Antibody recognition of a staphylococcal YolD-like protein

The most distinctive residue of the site was a phenylalanine, set in a target loop between a glutamate and a pair of glycines. Nearby ran a helix bearing both polar and aliphatic side chains. The target was a YolD-like family protein from Staphylococcus, possibly a single domain of it, and the binder was an antibody Fv.

Target sequence: MPEQHEILNQYIKDQDKIDMPLLSDEQLQEINEKVSHKIRHHVIADVSYWKNGYILSIQCYINKVDEFGGTMLITNENGKDSLKIPLSNIISVE

Starting design: VH: EVQLVESGGGLVQPGGSLRLSCAASGFTLSIGSMHWVRQAPGKGLEWVGWIDLGDGDTDYADSVKGRFTISADTSKNTAYLQMNSLRAEDTAVYYCARLILLRPYWGQGTLVTVSS VL: DIQMTQSPSSLSASVGDRVTITCRASQDINDLLAWYQQKPGKAPKLLIYSASILKSGVPSRFSGSGSGTDFTLTISSLQPEDFATYYCQQGRTTRWTFGQGTKVEIK

Predicted complex (target, then binder):
Amino acid sequence: MPEQHEILNQYIKDQDKIDMPLLSDEQLQEINEKVSHKIRHHVIADVSYWKNGYILSIQCYINKVDEFGGTMLITNENGKDSLKIPLSNIISVE
Amino acid sequence: EVQLVESGGGLVQPGGSLRLSCAASGFTLSIGSMHWVRQAPGKGLEWVGWIDLGDGDTDYADSVKGRFTISADTSKNTAYLQMNSLRAEDTAVYYCARLILLRPYWGQGTLVTVSS
Amino acid sequence: DIQMTQSPSSLSASVGDRVTITCRASQDINDLLAWYQQKPGKAPKLLIYSASILKSGVPSRFSGSGSGTDFTLTISSLQPEDFATYYCQQGRTTRWTFGQGTKVEIK
Repeated sequence: MPEQHEILNQYIKDQDKIDMPLLSDEQLQEINEKVSHKIRHHVIADVSYWKNGYILSIQCYINKVDEFGGTMLITNENGKDSLKIPLSNIISVE
Repeated sequence: EVQLVESGGGLVQPGGSLRLSCAASGFTLSIGSMHWVRQAPGKGLEWVGWIDLGDGDTDYADSVKGRFTISADTSKNTAYLQMNSLRAEDTAVYYCARLILLRPYWGQGTLVTVSS
Repeated sequence: DIQMTQSPSSLSASVGDRVTITCRASQDINDLLAWYQQKPGKAPKLLIYSASILKSGVPSRFSGSGSGTDFTLTISSLQPEDFATYYCQQGRTTRWTFGQGTKVEIK
């Protein structure tokens, strides 16, 4: 029964979802320092962030922080292929 | 420990000047913004102004525009609120606050009393 | 400026009661809303940011909901230490604005 199998598979995948991890003040400050450094020096970053129950990672350049929109703009080296990551969902920046 | 500490409050006469400091510890003032917020005795919270720590851009509430100036010295990890032409209605506890990844952080406040 | 209208201005409730405080923005602020608790003589303490995300260390009886213009703070079972004034605050613009506050008194 494919329909019931698909529904069960969806429930199984939903059970693997996690809530946004709680970060300490020290972790938040470390991220803030790394973001500042990556923007200022225009160097590649490894950004991990929470999205829909999963932790995703991307190698990118950090272009700017928009506190109004609540997002961090990431791009490729040429400032293109942009993506906005919610600031509240950032887990680490290396 | 991440901390913001305001200082420089006190008693001042109307028309006087006072400079408040907001010292950061446990993190550096490098990107984002710093806000000043005040609370008059028995009243609610009122935004005073802000500074963009990256480019130095500022904005102020209409009630203080032209009289107050916000600045920051990143080498001293400190933001400042210069208050001139003080009025009795400026009497309040003054807080500095900022966002770190959308999480607000506040100092403990410093009291400014404007009275003859 | 974005006006934040908070309701009620005050309330009295018993320990164990469910308490609900509302905040309405004059224009769409997405989810860029924070809730604070403030006790006399103290700075505001963050409870909830991004409308619904609980700050680390805040008891799970506090919750937030809403987006756009209508927001709610709920205390599922009021405790004696929850006597305080509560404020909402929008962070959608540089010119932060606050609700006028809700004083919660425990009978």

The structures and effects described here are model predictions, and none was tested by experiment. Numbering is sequential along each chain. Binder residues carry the prefix VH or VL; all others belong to the target. The starting design served as the first running best, and replacements were carried forward only where stated.

(1) Following VH R103→G, VL R92→H and VL T93→L, the complex showed greatly impaired predicted binding. It could no longer be placed with confidence. VH R103 had packed on L28 and hydrogen-bonded to the S88 backbone, VL R92 had bonded to the F68 backbone, and VL T93 had only grazed F68. Removing both arginines plausibly loosened separate parts of the interface.

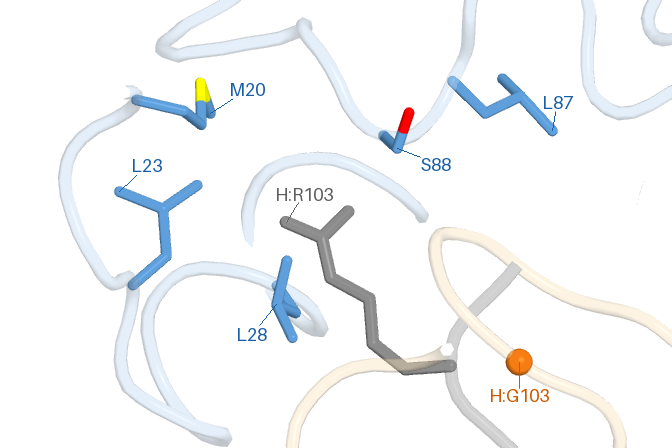
VH R103→G near target L28, L87 and S88, with the old side chain gray, the new one orange and target residues blue. Dashes in these pictures mark polar contacts in a single prediction; the text counts only contacts that most of the models share.

(2) VH F27→K with VL L32→E: predicted binding deteriorated sharply versus the running best. The phenylalanine had rested on Q29 and the leucine on G69. Both hydrophobic groups became charged, but with no reliable structure the loss could not be traced to either.

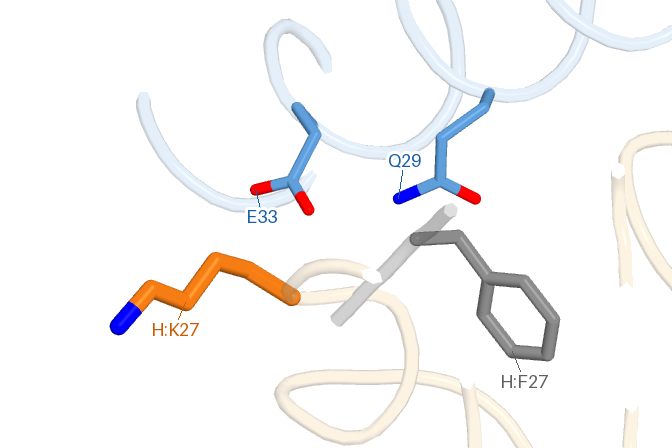
VH F27→K near target Q29 and E33, with the variant laid onto the earlier design's pose.

(3) The VL L32→R, VL K55→H form was predicted to grip the target about as tightly, and was not retained. The arginine merely brushed G69 and G70, while the histidine gave up the salt bridge to D25. VH R103 formed its own bridge to D25, perhaps compensating.

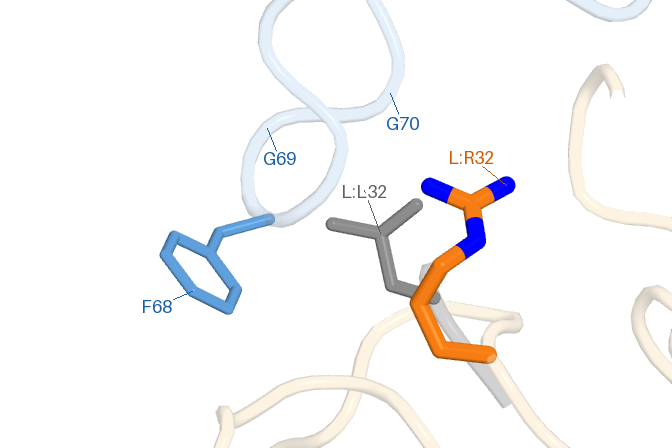
VL L32→R beside target F68, G69 and G70.

(4) Within the binder, VH L99→Y, VH R103→Y and VL G91→I greatly decreased predicted affinity. No dependable binding mode emerged. VH L99 had packed on E67, VH R103 had reached L28 and S88, and VL G91 had lain just within reach of E67 and F68. Added bulk beside this target loop may have been hard to accommodate.

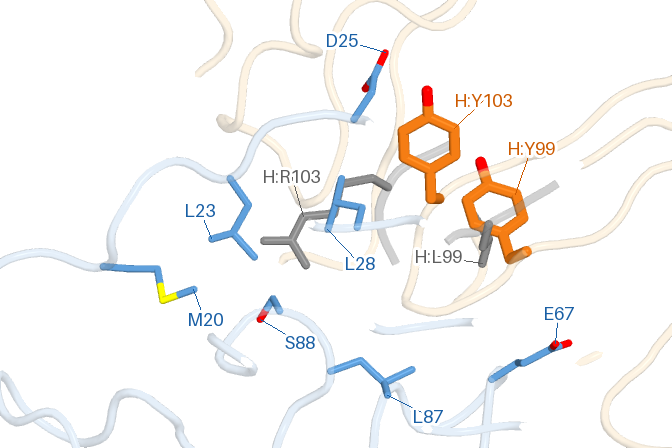
VH R103→Y and VH L99→Y near target L28, E67 and S88.

(5) With VH R98→L and VH R103→Y, affinity was expected to fall steeply. Placement on the target again became uncertain. VH R98 had only skirted N32, but the pair stripped positive charge from CDR-H3 opposite an acidic site, and disturbed the residue contacting L28 and S88.

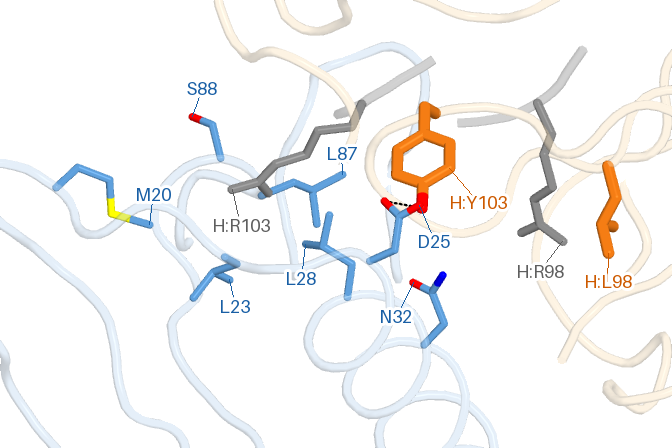
VH R103→Y and VH R98→L near target L28, N32 and S88.

(6) Following VH Y105→D and VL T94→K, predicted binding improved, and both were carried forward. The aspartate lost the tyrosine's packing and hydrogen bond with D25, while the lysine packed on F68 as threonine had. Elsewhere, VH R103 gained a salt bridge to D25 and VH S30 a hydrogen bond to R40, although VH T28 lost a bond to E33. The benefit may therefore have been indirect.

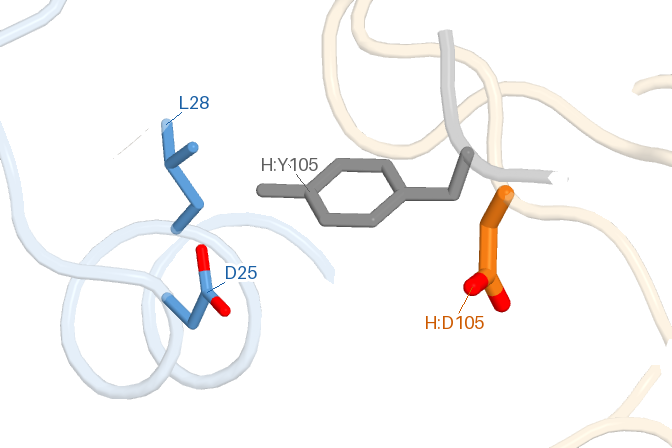
VH Y105→D beside target D25 and L28.

(7) VH G32→S with VH L102→W: computed binding deteriorated. The serine, like glycine, scarcely reached E67. VH L102 had packed on G70 and L87, whereas tryptophan made only glancing contact, suggesting that its broad, rigid ring fitted this surface less well.

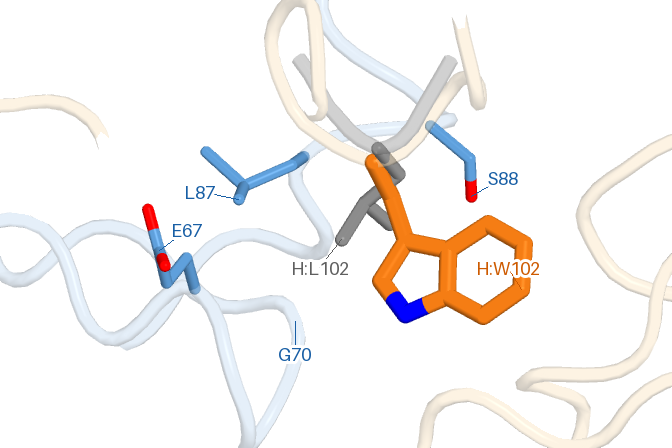
VH L102→W among target E67, G70, L87 and S88.

(8) The VH L101→F, VL S50→R form was predicted to grip less tightly. The phenylalanine extended the leucine's contact with I31 to N32, V35 and L87, and the arginine packed on S88. However, VH L99 lost its packing on E67, and VH L102 shifted from G70 to S88. The new contacts apparently came at their neighbours' expense.

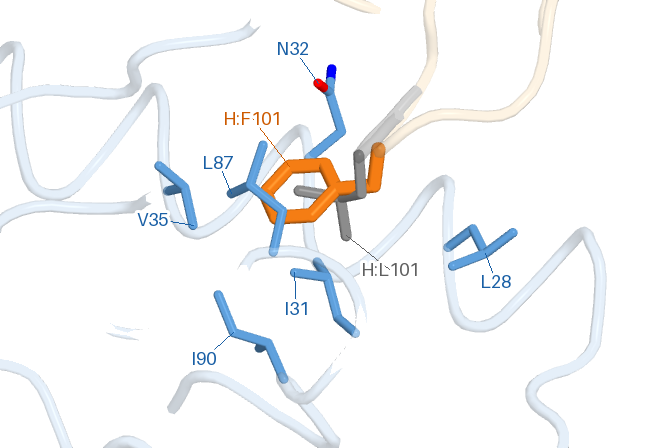
VH L101→F among target I31, N32, V35 and L87.

(9) Making VH I31→E, VH L101→R and VL S50→K greatly lowered predicted affinity. No credible complex was obtained. VH I31 had packed on S36 and VH L101 on I31, while VL S50 had hardly met S88. Placing arginine against a hydrophobic patch was a likely cost, though it was not tested alone.

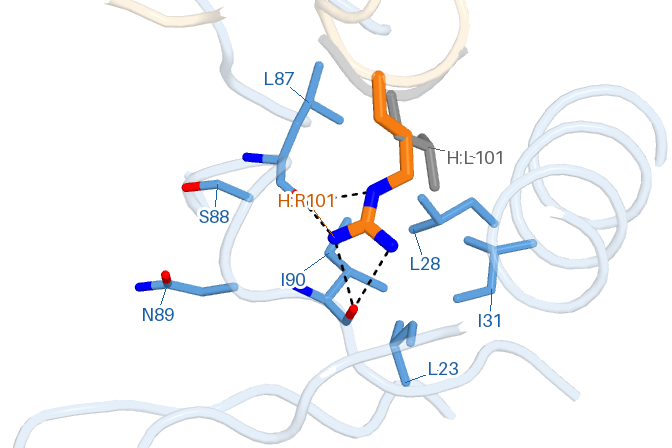
VH L101→R near target L28, I31, L87 and I90.

(10) With VH D105→Y, VL Y49→F and VL K94→E, affinity was expected to rise, and all three entered the running best. The restored tyrosine again packed on and hydrogen-bonded to D25, while the VH R103 salt bridge disappeared. VL F49 packed on S88, where its predecessor had only brushed L28. VL E94 kept the F68 contact despite the reversed charge, presumably through its methylene groups.

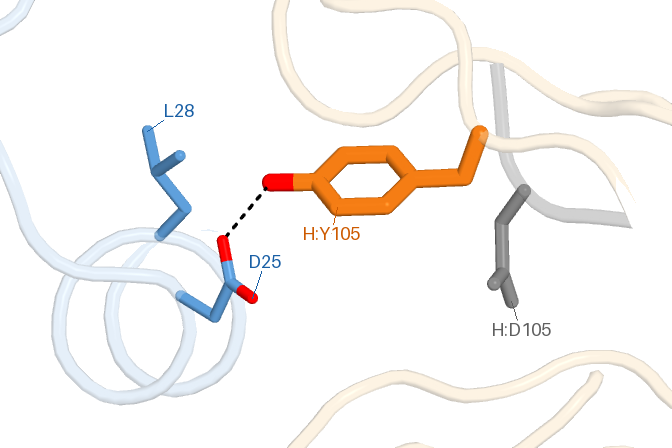
VH D105→Y beside target D25 and L28.

(11) Following VH G26→K, VH G32→L and VH L101→M, the complex showed impaired predicted binding. The lysine grazed E33 rather than Q29, the new leucine packed on E67, and the methionine added L87 to the existing L28 and I31 contacts. These gains did not explain the decline; replacing two glycines may have strained CDR-H1.

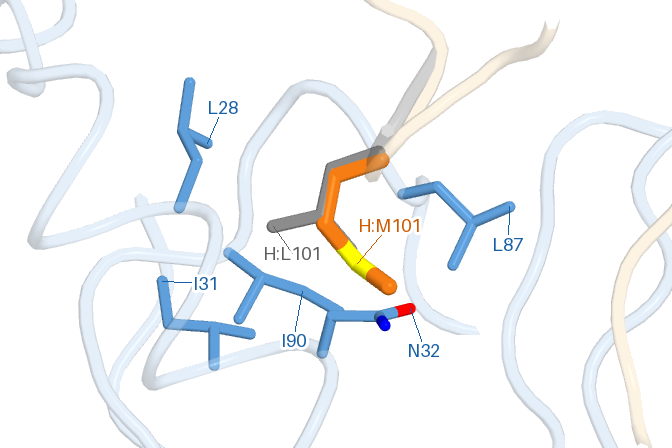
VH L101→M among target L28, I31 and L87.

(12) VH F27→S with VH I31→F: predicted binding improved, giving a new running best. The isoleucine had packed only on S36, whereas the aromatic ring covered N32, V35, S36 and V65. The small serine replaced a ring that by then scarcely met Q29. Backbone hydrogen bonds appeared from VH T28 to N32 and E33 and from VH E1 to Q29, suggesting that the pair seated CDR-H1 more closely on the helix.

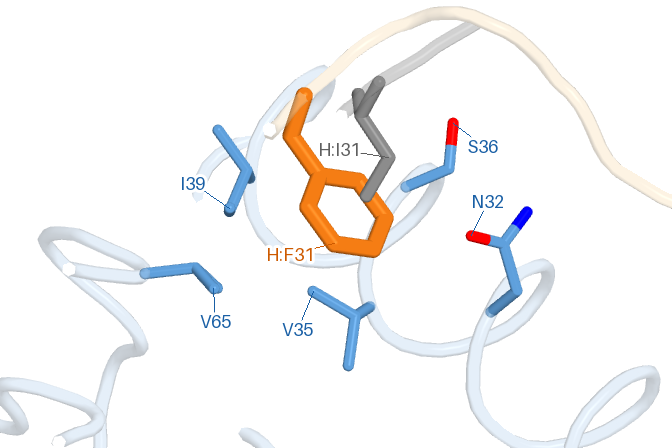
VH I31→F against target N32, V35, S36 and V65.

(13) The VH L29→D, VH S30→I form was predicted to grip far less tightly. The aspartate just reached S36, where leucine had made no stable contact. Isoleucine, lacking a hydroxyl, traded the serine's hydrogen bond to S36 for packing on I39 and R40. The backbone bonds of VH E1 and VH T28 were lost, consistent with a displaced loop.

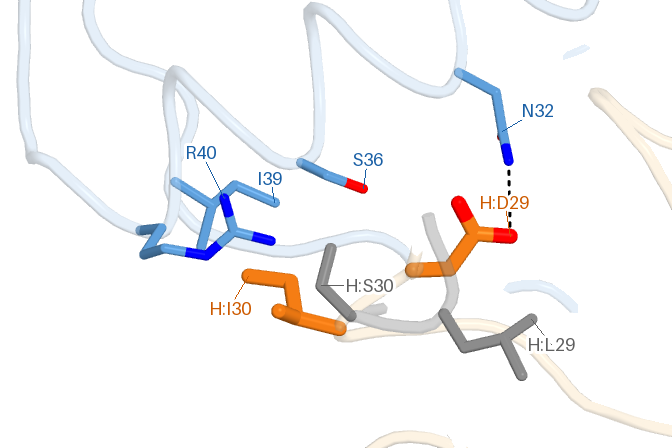
VH S30→I and VH L29→D near target S36, I39 and R40.

(14) Introducing VH S27→F and VL K55→H decreased predicted affinity. The ring touched N32 and E33 as lightly as serine had, while VH T28 and VH R98 lost hydrogen bonds to N32. The histidine again forfeited the D25 salt bridge, this time with no substitute appearing. Either replacement could have contributed.

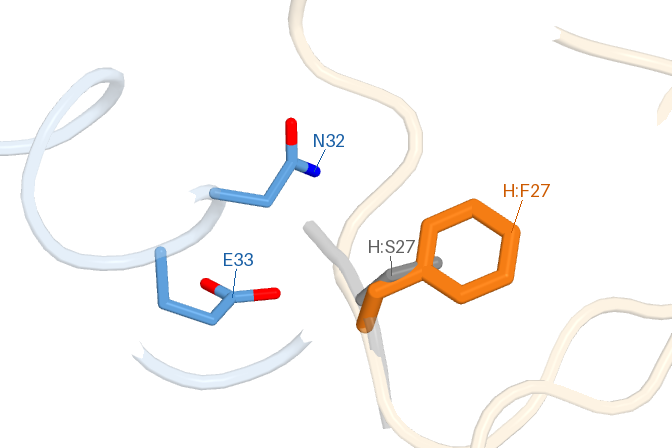
VH S27→F beside target N32 and E33.

(15) With VH S30→I and VL E94→K, affinity was expected to drop substantially. The lysine preserved packing on F68, but the isoleucine lost the S36 hydrogen bond and only skimmed S36 and R40. The VH T28 backbone bonds and the VH R98 bond to N32 also vanished. The resemblance to design 13 implicated their shared replacement, VH S30→I.

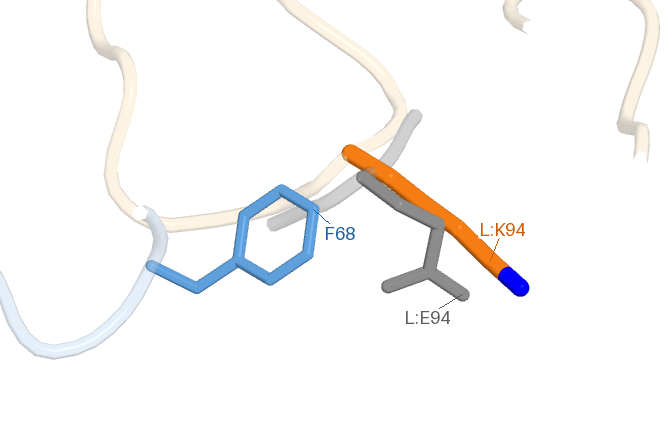
VL E94→K beside target F68.

(16) Following VH R103→S, VH Y105→N and VL S56→T, predicted binding was impaired. The serine largely relinquished L28, the asparagine did not hold D25, and the threonine only brushed L23, S24 and D25. Hydrogen bonds to Q29 and N32 were also lost. Shortening both CDR-H3 side chains probably left this end of the helix poorly supported.

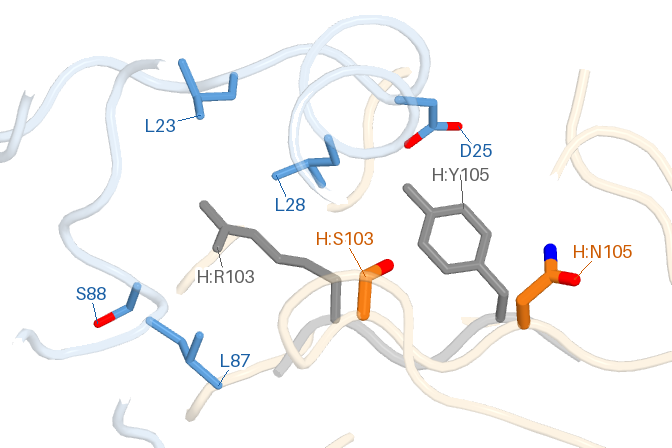
VH R103→S and VH Y105→N near target D25 and L28.

(17) VH L29→D with VL E94→K: computed binding deteriorated versus the running best. The lysine still packed on F68. The aspartate gained a hydrogen bond to N32 and VH S27 engaged E33, but the backbone bonds of VH E1 and VH T28 were lost. VH L29 may thus have shaped the loop without itself holding the target.

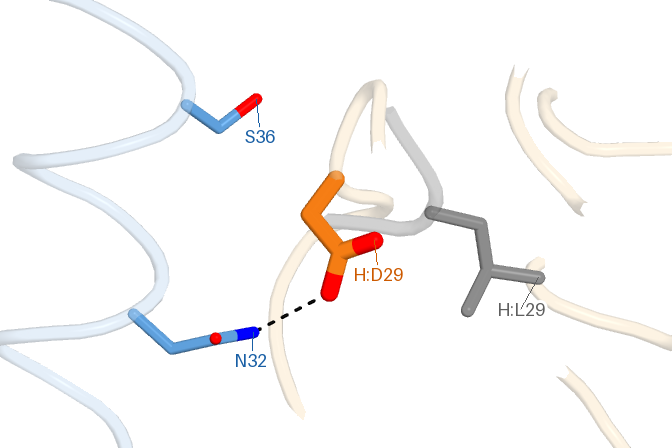
VH L29→D near target N32 and S36.

The best design overall was design 12, predicted to bind far better than the start through a confidently modelled interface. Its net replacements were VH F27→S, VH I31→F, VL Y49→F and VL T94→E.

Final design: VH: EVQLVESGGGLVQPGGSLRLSCAASGSTLSFGSMHWVRQAPGKGLEWVGWIDLGDGDTDYADSVKGRFTISADTSKNTAYLQMNSLRAEDTAVYYCARLILLRPYWGQGTLVTVSS VL: DIQMTQSPSSLSASVGDRVTITCRASQDINDLLAWYQQKPGKAPKLLIFSASILKSGVPSRFSGSGSGTDFTLTISSLQPEDFATYYCQQGRTERWTFGQGTKVEIK

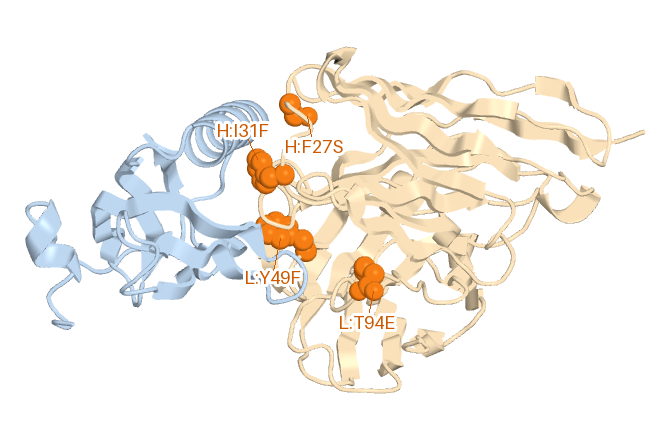
The final complex, with the target pale blue, the binder pale orange and side chains differing from the start as orange spheres.

Because replacements always came in groups, individual preferences remained inferences. Along the target helix, the predictions favored an aromatic VH F31 over V35 and V65, a small VH S27, and a hydroxyl at VH S30 for S36, with VH T28 and VH R98 hydrogen-bonding to N32 or E33. They favored aliphatic VH I100, VH L101 and VH L102 against the patch formed by L28, I31, L87 and I90, with VH R103 alongside; every design that replaced this arginine fared worse.

D25 was held by VL K55 and VH Y105, although each could be spared in designs where VH R103 bridged to it. VH S33 and VH L99 engaged E67, while F68 took packing from VH W50 and VL E94 and a backbone hydrogen bond from VL R92. The predictions argued against charge at VH L101, larger rings at VH L99, VH L101 or VH L102, and replacements at VH L29 or VH S30 that cost CDR-H1 its backbone hydrogen bonds to the helix.